Antibody binding at a helix and strands of a DUF1491 protein

How can a binder cover greasy side chains while satisfying the charged and polar groups among them? This site on a DUF1491 domain-containing protein from Rhodobacterales poses that problem: a helix bearing acids, arginine, glutamine and phenylalanine lies beside hydrophobic strand residues. All structures and binding effects here are computed predictions, with none measured in a laboratory.

Target: MSEIGMTLSRLSSDSWISSYRQHLQLEGIPFYILKKGNSVAGSILIKVSMSGDLAKVYHNVLDAKGDSNWDVLIEGNHEEIDKSLERQISFDSDLWLLEVEEKEGKCLLDKPFLKRG

Starting antibody Fv: VH: QVQLVQSGAEVKKPGASVKVSCKASGYTRIDAIDSWVRQAPGQGIEWMGWIGTLLGTTNYAQKVQGRVTMTTDRSTSTAYMDLRSLRSDDTAVYYCARNDDDSDSYNPLDDAMAVWGQGTTVTVSS VL: DVVMTQSPLSLPVTLGQPASISCRSSQSLVYDDGDILLNWFQQRPGQSPRRLIYKASNRSSGVPDRFSGSGSGTDFTLKISRVEAEDVGFYYCMQSYQTRLTFGGGTKVEIK

Predicted starting complex, target first:
């Protein structure tokens, strides 16, 4: 008997990250894993590094319908953001931190096929 | 200069809940650790837990695990401690405390509880 | 959880004389980078606690230099070189070595 996994309706964290990396590669956008988290259900933060020493950090939030969306947690100077993240992420071993490098902030997170859920 | 201002005194019945607020001002970092402690009459300080204000990560003392929820609202610079299923031995002064704004440390617990709120008296009686 | 044991429980002192408070932890508080994650707090009568010392020996801003901290490993001392009247109150050590923070039981300082 084959077993249907719980991820049929939603990708695991590591599968979602792998798919995201693939889409970024097709666009020639550099991608890095700065901190690995829980492969199944670890929360994901995405830091987008832009020109001018600027960065945005995206996290996943639920809207009023219960659908997940990527939203900006913080934005500003790259160095200040890295320091703030490093202070807080060490307390959550399940958390993933990803980095995307793109001069204008193109990160594909506005695409419907990259929603989590 | 950093200040923490807490909500006013509360009188509760056993079985009720209490939610204490702690509003920060003058703090410039976005990544604070807000700790909560309590002090029963004539007793020492008991740590209840902390919350990281950027990511909402919590760590609770075992004694209150399951009865406490700590939250934060970055837009108002306010932390909350919600204690449920109150008992008479929850009667105490509750304090919030925040790590130092000026520290260069990458481990915020190194400079924990540098600034304290004025305290909130919670009385649980029938 | 790390157990913090303070002595004495009560410390009667004479104005102008030195005073010393001990704190012992159930495990070493020395981190891999050499930092010693032990803190001291003062609570004057009717007031909120305030931090006096962090990392075993660093005075917090605004703390008079008559207060000093020392020690390493599991044994720590808070010293007051010349006790003043405003030093009356309770003193607590706290470890921040583990993410679950724990306080000592406190030491009452009072004038003889």
């Amino acid at each position: 008997m084959s077993e249907i996994g719980m991820t049929l309706s939603r990708l695991s964290s590591d599968s979602w990250i792998s798919s995201y990396r693939q889409h970024l590669q097709l666009e020639g956008i550099p991608f890095y894993i700065l901190k690995k988290g829980n492969s199944v259900a670890g929360s994901i933060l995405i830091k987008v590094s832009m020109s001018g020493d600027l960065a945005k950090v995206y996290h996943n939030v639920l809207d009023a319908k219960g659908d997940s969306n990527w939203d900006v947690l913080i934005e500003g100077n790259h160095e200040e953001i890295d320091k703030s993240l490093e202070r807080q992420i060490s307390f959550d071993s399940d958390l993933w931190l990803l980095e995307v490098e793109e001069k204008e902030g193109k990160c594909l997170l506005d695409k419907p096929f990259l929603k989590r859920g | 200069q950093v200040q923490l201002v807490q909500s006013g005194a509360e009188v509760k019945k056993p079985g009720a809940s209490v939610k204490v607020s702690c509003k920060a001002s003058g703090y410039t970092r976005i990544d604070a650790i807000d700790s909560w402690v309590r002090q029963a009459p004539g007793q020492g300080i008991e740590w209840m837990g902390w919350i990281g204000t950027l990511l909402g990560t919590t760590n609770y003392a075992q004694k209150v695990q399951g009865r406490v929820t700590m939250t934060t609202d970055r837009s108002t610079s306010t932390a909350y401690m919600d204690l449920r299923s109150l008992r008479s031995d929850d009667t105490a002064v509750y304090y919030c405390a925040r790590n130092d704004d000026d520290s260069d440390s990458y481990n915020p617990l190194d400079d924990a509880m540098a600034v304290w709120g004025q305290g909130t008296t919670v009385t649980v009686s029938s | 959880d790390v157990v913090m044991t303070q002595s004495p429980l009560s410390l009667p002192v004479t104005l102008g004389q030195p005073a010393s408070i001990s704190c012992r932890s159930s495990q070493s508080l020395v981190y891999d980078d050499g930092d010693i994650l032990l803190n001291w707090f003062q609570q004057r009568p009717g007031q909120s606690p305030r931090r006096l010392i962090y990392k075993a020996s660093n005075r917090s801003s605004g703390v008079p230099d008559r207060f000093s901290g020392s020690g390493s490993g599991t044994d720590f001392t808070l010293k007051i070189s010349r006790v003043e009247a405003e030093d009356v109150g309770f003193y607590y050590c706290m470890q921040s070595y583990q993410t679950r923070l724990t306080f000592g039981g406190g030491t009452k300082v009072e004038i003889k």

Numbering runs sequentially along each chain. The starting model makes its contacts through the heavy chain rather than the light chain. Each variant is compared with the parent sequence, the best design so far.

1. Problem: Characterise the predicted binding outcome of heavy-chain Tyr106Trp. Solution: Greatly impaired. In CDR-H3, Tyr106 rests against target Lys83 and Glu86, but the variant cannot be placed reliably. The larger indole may not fit beside these charged helix residues.

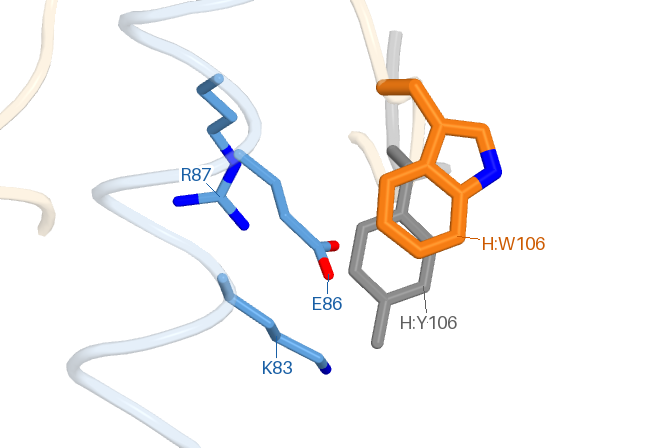
Heavy-chain Tyr106Trp near target Lys83, Glu86 and Arg87, with the old side chain gray, the new one orange and target residues blue. Only one of the repeated predictions is pictured each time, with dashes for its possible hydrogen bonds; the text counts only contacts that most of the models share.

2. Problem: If heavy-chain Ile33Leu/Ser105Arg/Tyr106Thr were adopted, would it be worth keeping? Solution: Yes, predicted binding improves, and this becomes the parent sequence. In CDR-H1, Leu33 only grazes target Phe91, which Ile33 sat against. In CDR-H3, Arg105 loses serine's faint touch on target Arg87, while Thr106 gives up target Lys83 and Glu86 and brushes Arg87. Heavy-chain Asn107 newly meets target Ser90. Less bulk at 106 may let the loop settle, but no single swap can take the credit.

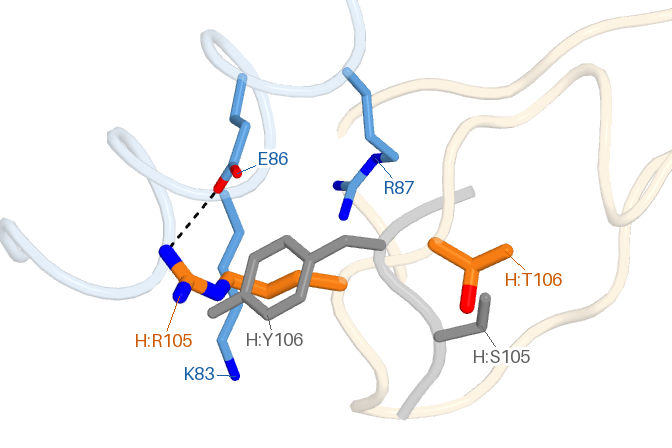
Heavy-chain Tyr106Thr/Ser105Arg near target Lys83, Glu86 and Arg87.

3. Problem: True or false: heavy-chain Thr57His strengthens predicted binding. Solution: False; it gets weaker. This CDR-H2 position trades contact with target Phe91 for a hydrogen bond to target Asp92. The new bond apparently cannot repay the lost packing.

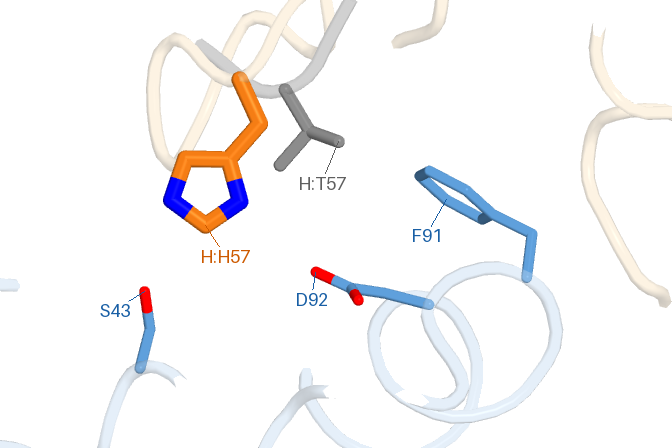
Heavy-chain Thr57His near target Ser43, Phe91 and Asp92.

4. Problem: Is predicted binding better after heavy-chain Leu55Ile, or not? Solution: Better, yes, and the swap joins the parent sequence. In CDR-H2, Ile55 keeps leucine's contacts with target Leu45 and Gln88 but drops Leu95. Heavy-chain Thr57 gains hydrogen bonds to target Gln88 and Asp92, and heavy-chain Leu33 closes on target Phe91, though heavy-chain Asp31 loses a bond to Gln88. Branching nearer the backbone may seat the neighbours better.

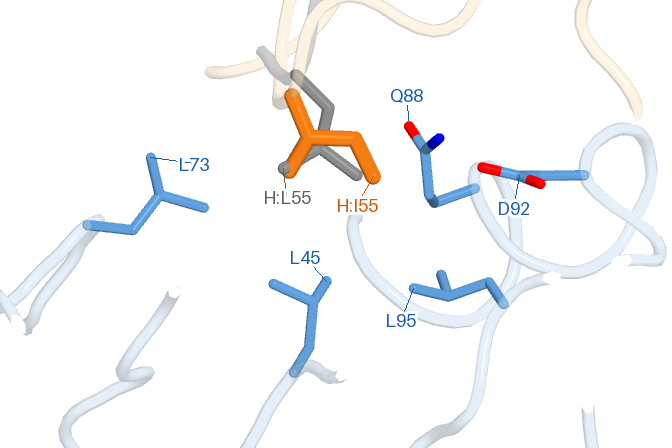
Heavy-chain Leu55Ile near target Leu45, Leu73, Gln88, Asp92 and Leu95.

5. Problem: Would you expect heavy-chain Leu54Ile to help engage the target? Solution: No, it should hinder engagement severely. Leu54, in CDR-H2, nestles against target Leu73, Ile74 and Gln88, whereas isoleucine yields no dependable pose. The two are equal in size, so shape probably matters here.

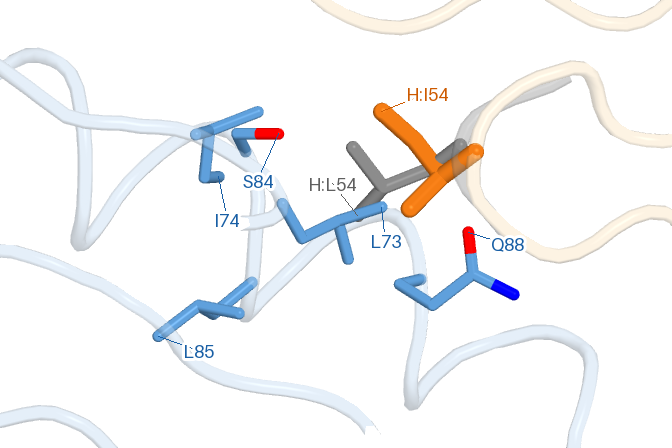
Heavy-chain Leu54Ile near target Leu73, Ile74, Ser84, Leu85 and Gln88.

6. Problem: Characterise the predicted effect of heavy-chain Thr57Leu. Solution: Greatly impaired binding. Thr57 now hydrogen-bonds to target Gln88 and Asp92 while touching Phe91, and the variant's placement is uncertain. Leucine adds bulk and lacks a hydroxyl, which probably leaves those polar partners unsatisfied.

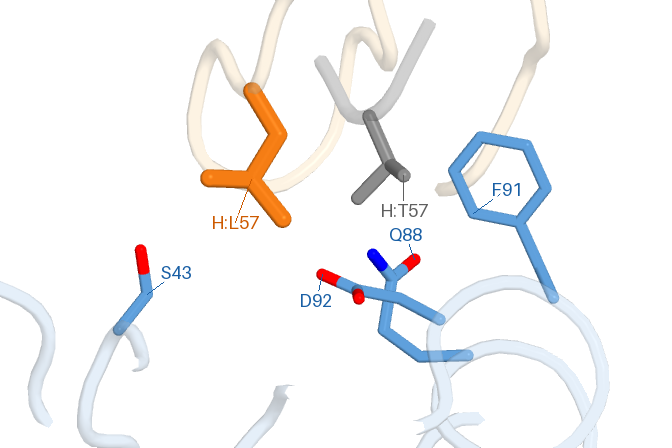
Heavy-chain Thr57Leu near target Gln88, Phe91 and Asp92.

7. Problem: Would heavy-chain Arg29Ser/Pro108Leu/Ala112Val be worth keeping? Solution: No, predicted binding declines steeply. In CDR-H1, Ser29 gives up arginine's contact with target Arg87. In CDR-H3, Leu108 keeps target Phe91 and adds Arg87, while position 112 stays clear of the target. Heavy-chain Asp31 leaves target Ser84 and leans on Arg87, and heavy-chain Leu54 loses target Ile74. These losses may outweigh the gains, but blame cannot be assigned to one swap.

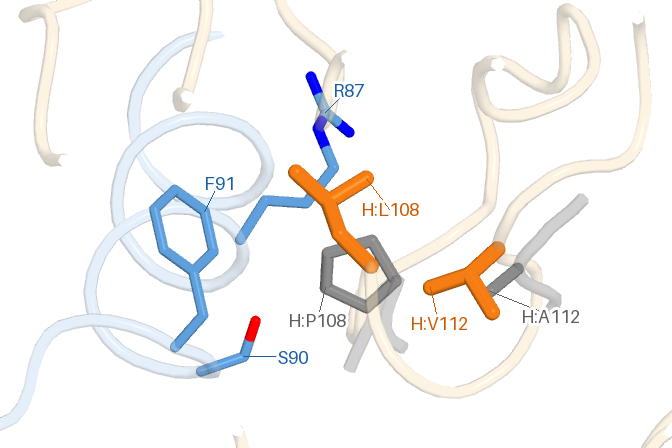
Heavy-chain Pro108Leu/Ala112Val with target Arg87, Ser90 and Phe91.

8. Problem: True or false: heavy-chain Arg29Leu/Asp31Glu/Asn107Tyr strengthens predicted binding. Solution: False; it gets much weaker, and no trustworthy pose emerges. In the parent sequence, Arg29 touches target Arg87, Asn107 touches target Ser90, and Asp31 in CDR-H1 forms a hydrogen bond to target Ser84 and a salt bridge with Arg87. Glutamate keeps the charge but may overreach, although either other swap could be responsible.

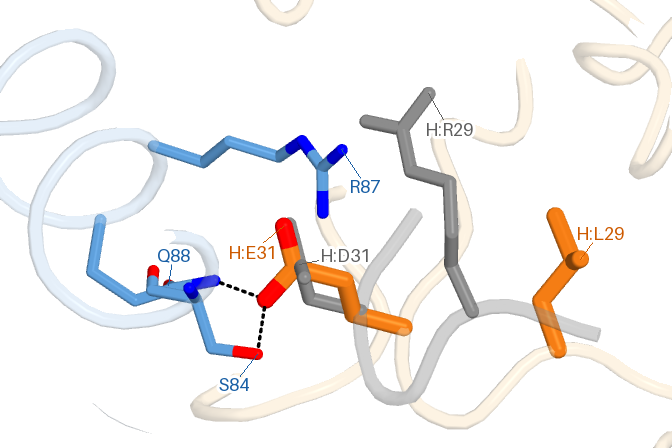
Heavy-chain Asp31Glu/Arg29Leu near target Ser84, Arg87 and Gln88.

9. Problem: Is predicted binding better after heavy-chain Ile55Val/Asn107Arg/Pro108Ser, or not? Solution: It is far worse. All three positions keep their target partners, and the Ser108 backbone adds a hydrogen bond to target Ser90. However, heavy-chain Thr57 loses its bond to target Gln88 and its contact with Phe91, and heavy-chain framework Arg74 loses its bond to the target Leu73 backbone. Together, the swaps seem to unsettle other contacts.

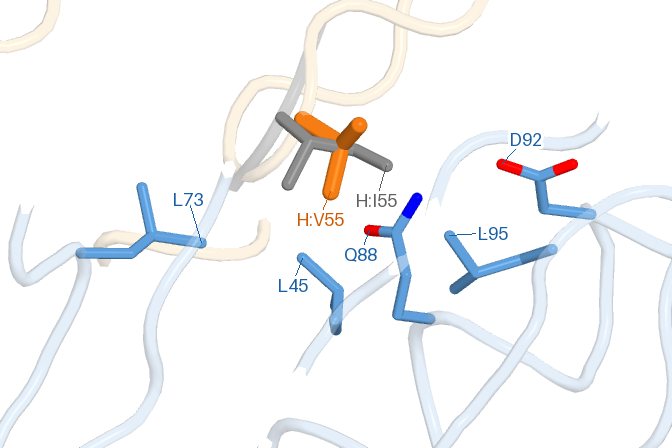
Heavy-chain Ile55Val near target Leu45, Leu73, Gln88, Asp92 and Leu95.

10. Problem: Would you expect heavy-chain Asp31Thr to help engage the target? Solution: No, it should be a major hindrance. Neutral threonine retains neither the hydrogen bond to target Ser84 nor the salt bridge with Arg87. The binder shifts, and heavy-chain Leu54 and Thr57 lose target Ile74 and Phe91, respectively. Aspartate appears to anchor the pose.

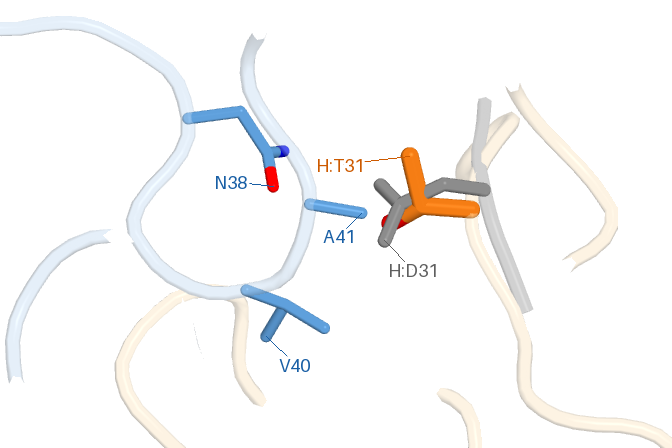
Heavy-chain Asp31Thr with target Asn38, Val40 and Ala41, the old binder laid onto the new pose.

11. Problem: Characterise the predicted binding outcome of heavy-chain Asp31Asn/Pro108Ser/Leu109Asp. Solution: Greatly impaired, with no reliable pose. Asparagine removes the charge that pairs with target Arg87. In CDR-H3, Pro108 lies against target Phe91 and Leu109 skims it, so polar replacements may suit that ring poorly. The three effects cannot be separated.

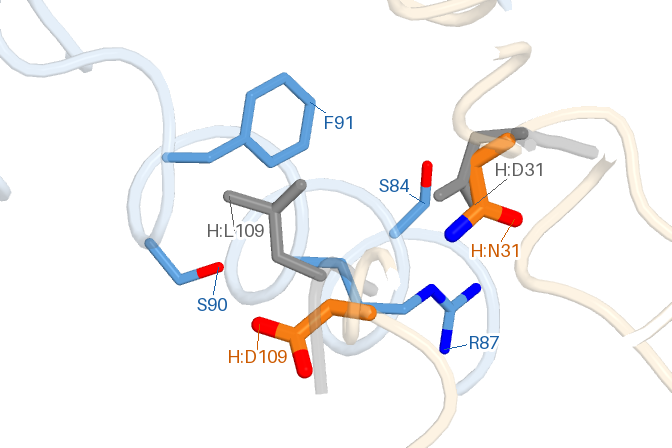
Heavy-chain Asp31Asn/Leu109Asp laid onto the parent's pose, with target Ser84, Arg87, Ser90 and Phe91.

12. Problem: If heavy-chain Thr57Pro were adopted, would it be worth keeping? Solution: No, predicted binding declines sharply, and the pose is unresolved. Proline has no hydroxyl for target Gln88 and Asp92, and it constrains the backbone. With histidine and leucine also faring worse, this position seems to need threonine's compact mix of polar and nonpolar groups.

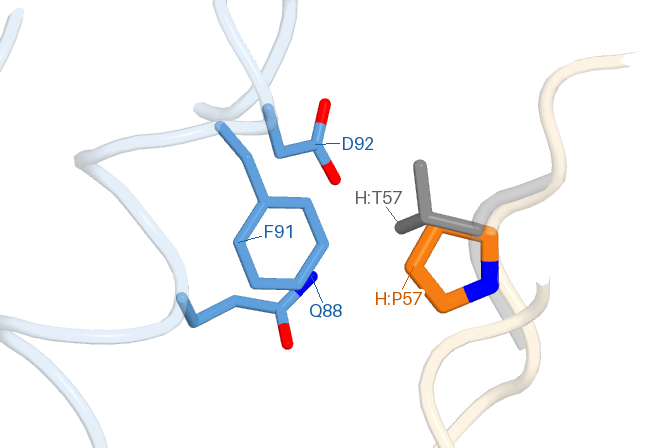
Heavy-chain Thr57Pro laid onto the parent's pose, with target Gln88, Phe91 and Asp92.

13. Problem: True or false: heavy-chain Arg29Pro strengthens predicted binding. Solution: False; it gets far weaker. Proline removes a positive charge beside target Arg87, but also the contact with it. Heavy-chain Asp101 gains a salt bridge to Arg87, while heavy-chain Asp31, Leu54 and Arg74 lose contacts with target Ser84, Ile74 and Leu73, respectively. Every variant lacking Arg29 fares worse, so it may support CDR-H1 despite the like charges.

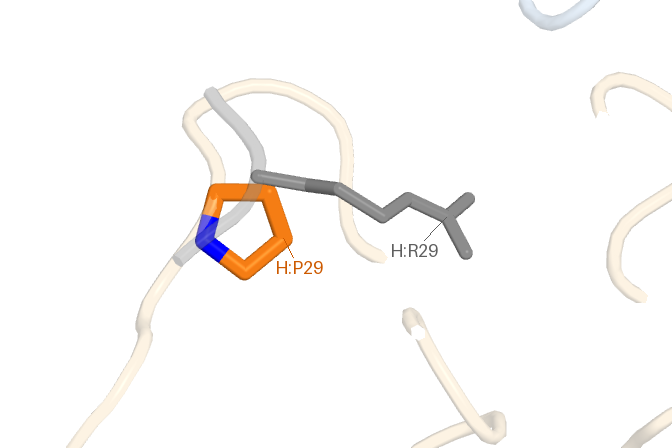
Heavy-chain Arg29Pro, the old binder laid onto the new pose, with no target residue near enough to draw.

14. Problem: Is predicted binding better after heavy-chain Trp50Tyr/Leu54Phe/Thr106Glu, or not? Solution: It is much worse, and the binder relocates. In CDR-H2, Tyr50 leaves target Phe91 and grazes Leu34, while Phe54 exchanges target Leu73, Ile74 and Gln88 for Pro30 and Glu101. Glu106, replacing a threonine that skims the helix, forms a salt bridge with target Arg21. The combination probably spoils the original fit.

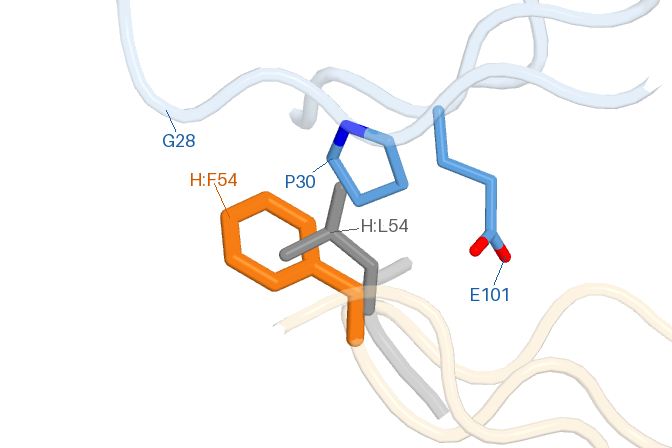
Heavy-chain Leu54Phe with target Gly28, Pro30 and Glu101, the old binder laid onto the new pose.

15. Problem: Would you expect heavy-chain Ala32Ile to help engage the target? Solution: No, it should hinder engagement greatly. Neither side chain steadily touches the target from this CDR-H1 position. Heavy-chain Leu54 loses target Ile74, although heavy-chain Asp31 and Ser103 gain contacts with target Arg87, and heavy-chain Asp104 pairs with target Lys83. The contacts do not explain so large a drop; added bulk may distort the loop.

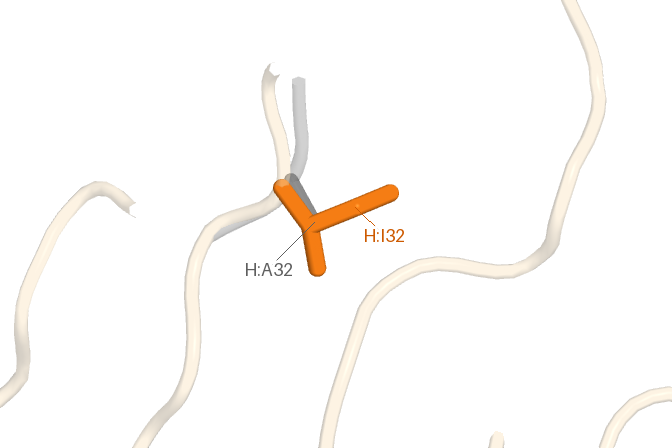
Heavy-chain Ala32Ile, with no target residue near enough to draw.

16. Problem: Characterise the predicted effect of heavy-chain Leu54Met. Solution: Greatly impaired binding. Methionine keeps target Leu73 and Gln88 but misses Ile74. Heavy-chain Thr57 and Arg74 lose target Phe91 and Leu73, respectively, though heavy-chain Ile30 gains Leu73 and Asp31 leans on target Arg87. As with isoleucine, hydrophobicity without leucine's shape seems insufficient.

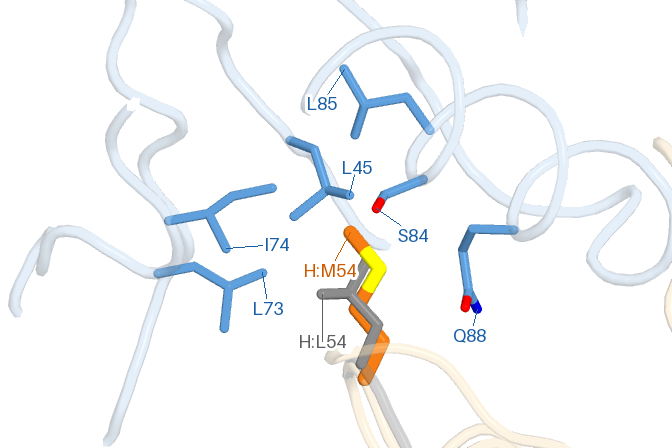
Heavy-chain Leu54Met near target Leu73, Ile74 and Gln88.

The best design carries heavy-chain Ile33Leu/Leu55Ile/Ser105Arg/Tyr106Thr. It is predicted to bind far better than the start, with a confidently modelled interface.

Final design: VH: QVQLVQSGAEVKKPGASVKVSCKASGYTRIDALDSWVRQAPGQGIEWMGWIGTLIGTTNYAQKVQGRVTMTTDRSTSTAYMDLRSLRSDDTAVYYCARNDDDSDRTNPLDDAMAVWGQGTTVTVSS VL: DVVMTQSPLSLPVTLGQPASISCRSSQSLVYDDGDILLNWFQQRPGQSPRRLIYKASNRSSGVPDRFSGSGSGTDFTLKISRVEAEDVGFYYCMQSYQTRLTFGGGTKVEIK

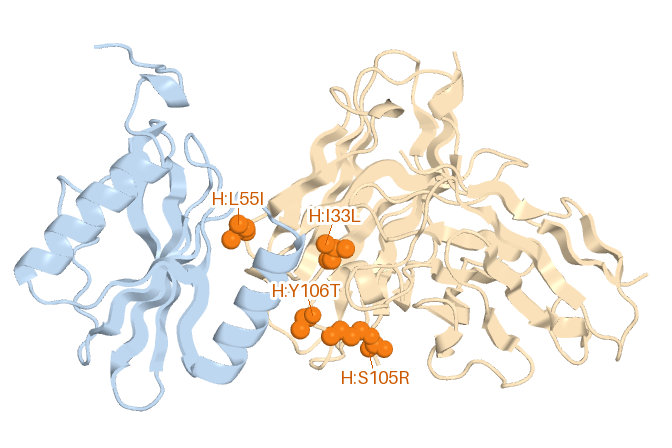
The final complex, target pale blue and binder pale orange, with side chains that differ from the start as orange spheres.

Along the target helix, the predictions favor a short acid, heavy-chain Asp31, for Ser84 and Arg87, with heavy-chain Arg29 retained and a small residue at 32. Target Phe91 takes a hydrophobic surround of heavy-chain Leu33, Trp50 and Pro108, while heavy-chain Asn107 meets target Ser90.

Toward the strands, they favor heavy-chain Leu54 against target Leu73 and Ile74, heavy-chain Ile55 against target Leu45, and heavy-chain Arg74 bonding to the Leu73 backbone. Heavy-chain Thr57 supplies a small, hydroxyl-bearing partner for target Gln88 and Asp92.

In the heavy chain, they argue against tryptophan at 106, neutralising 31, reshaping 54, replacing Thr57, and gaining new contacts at the expense of this network.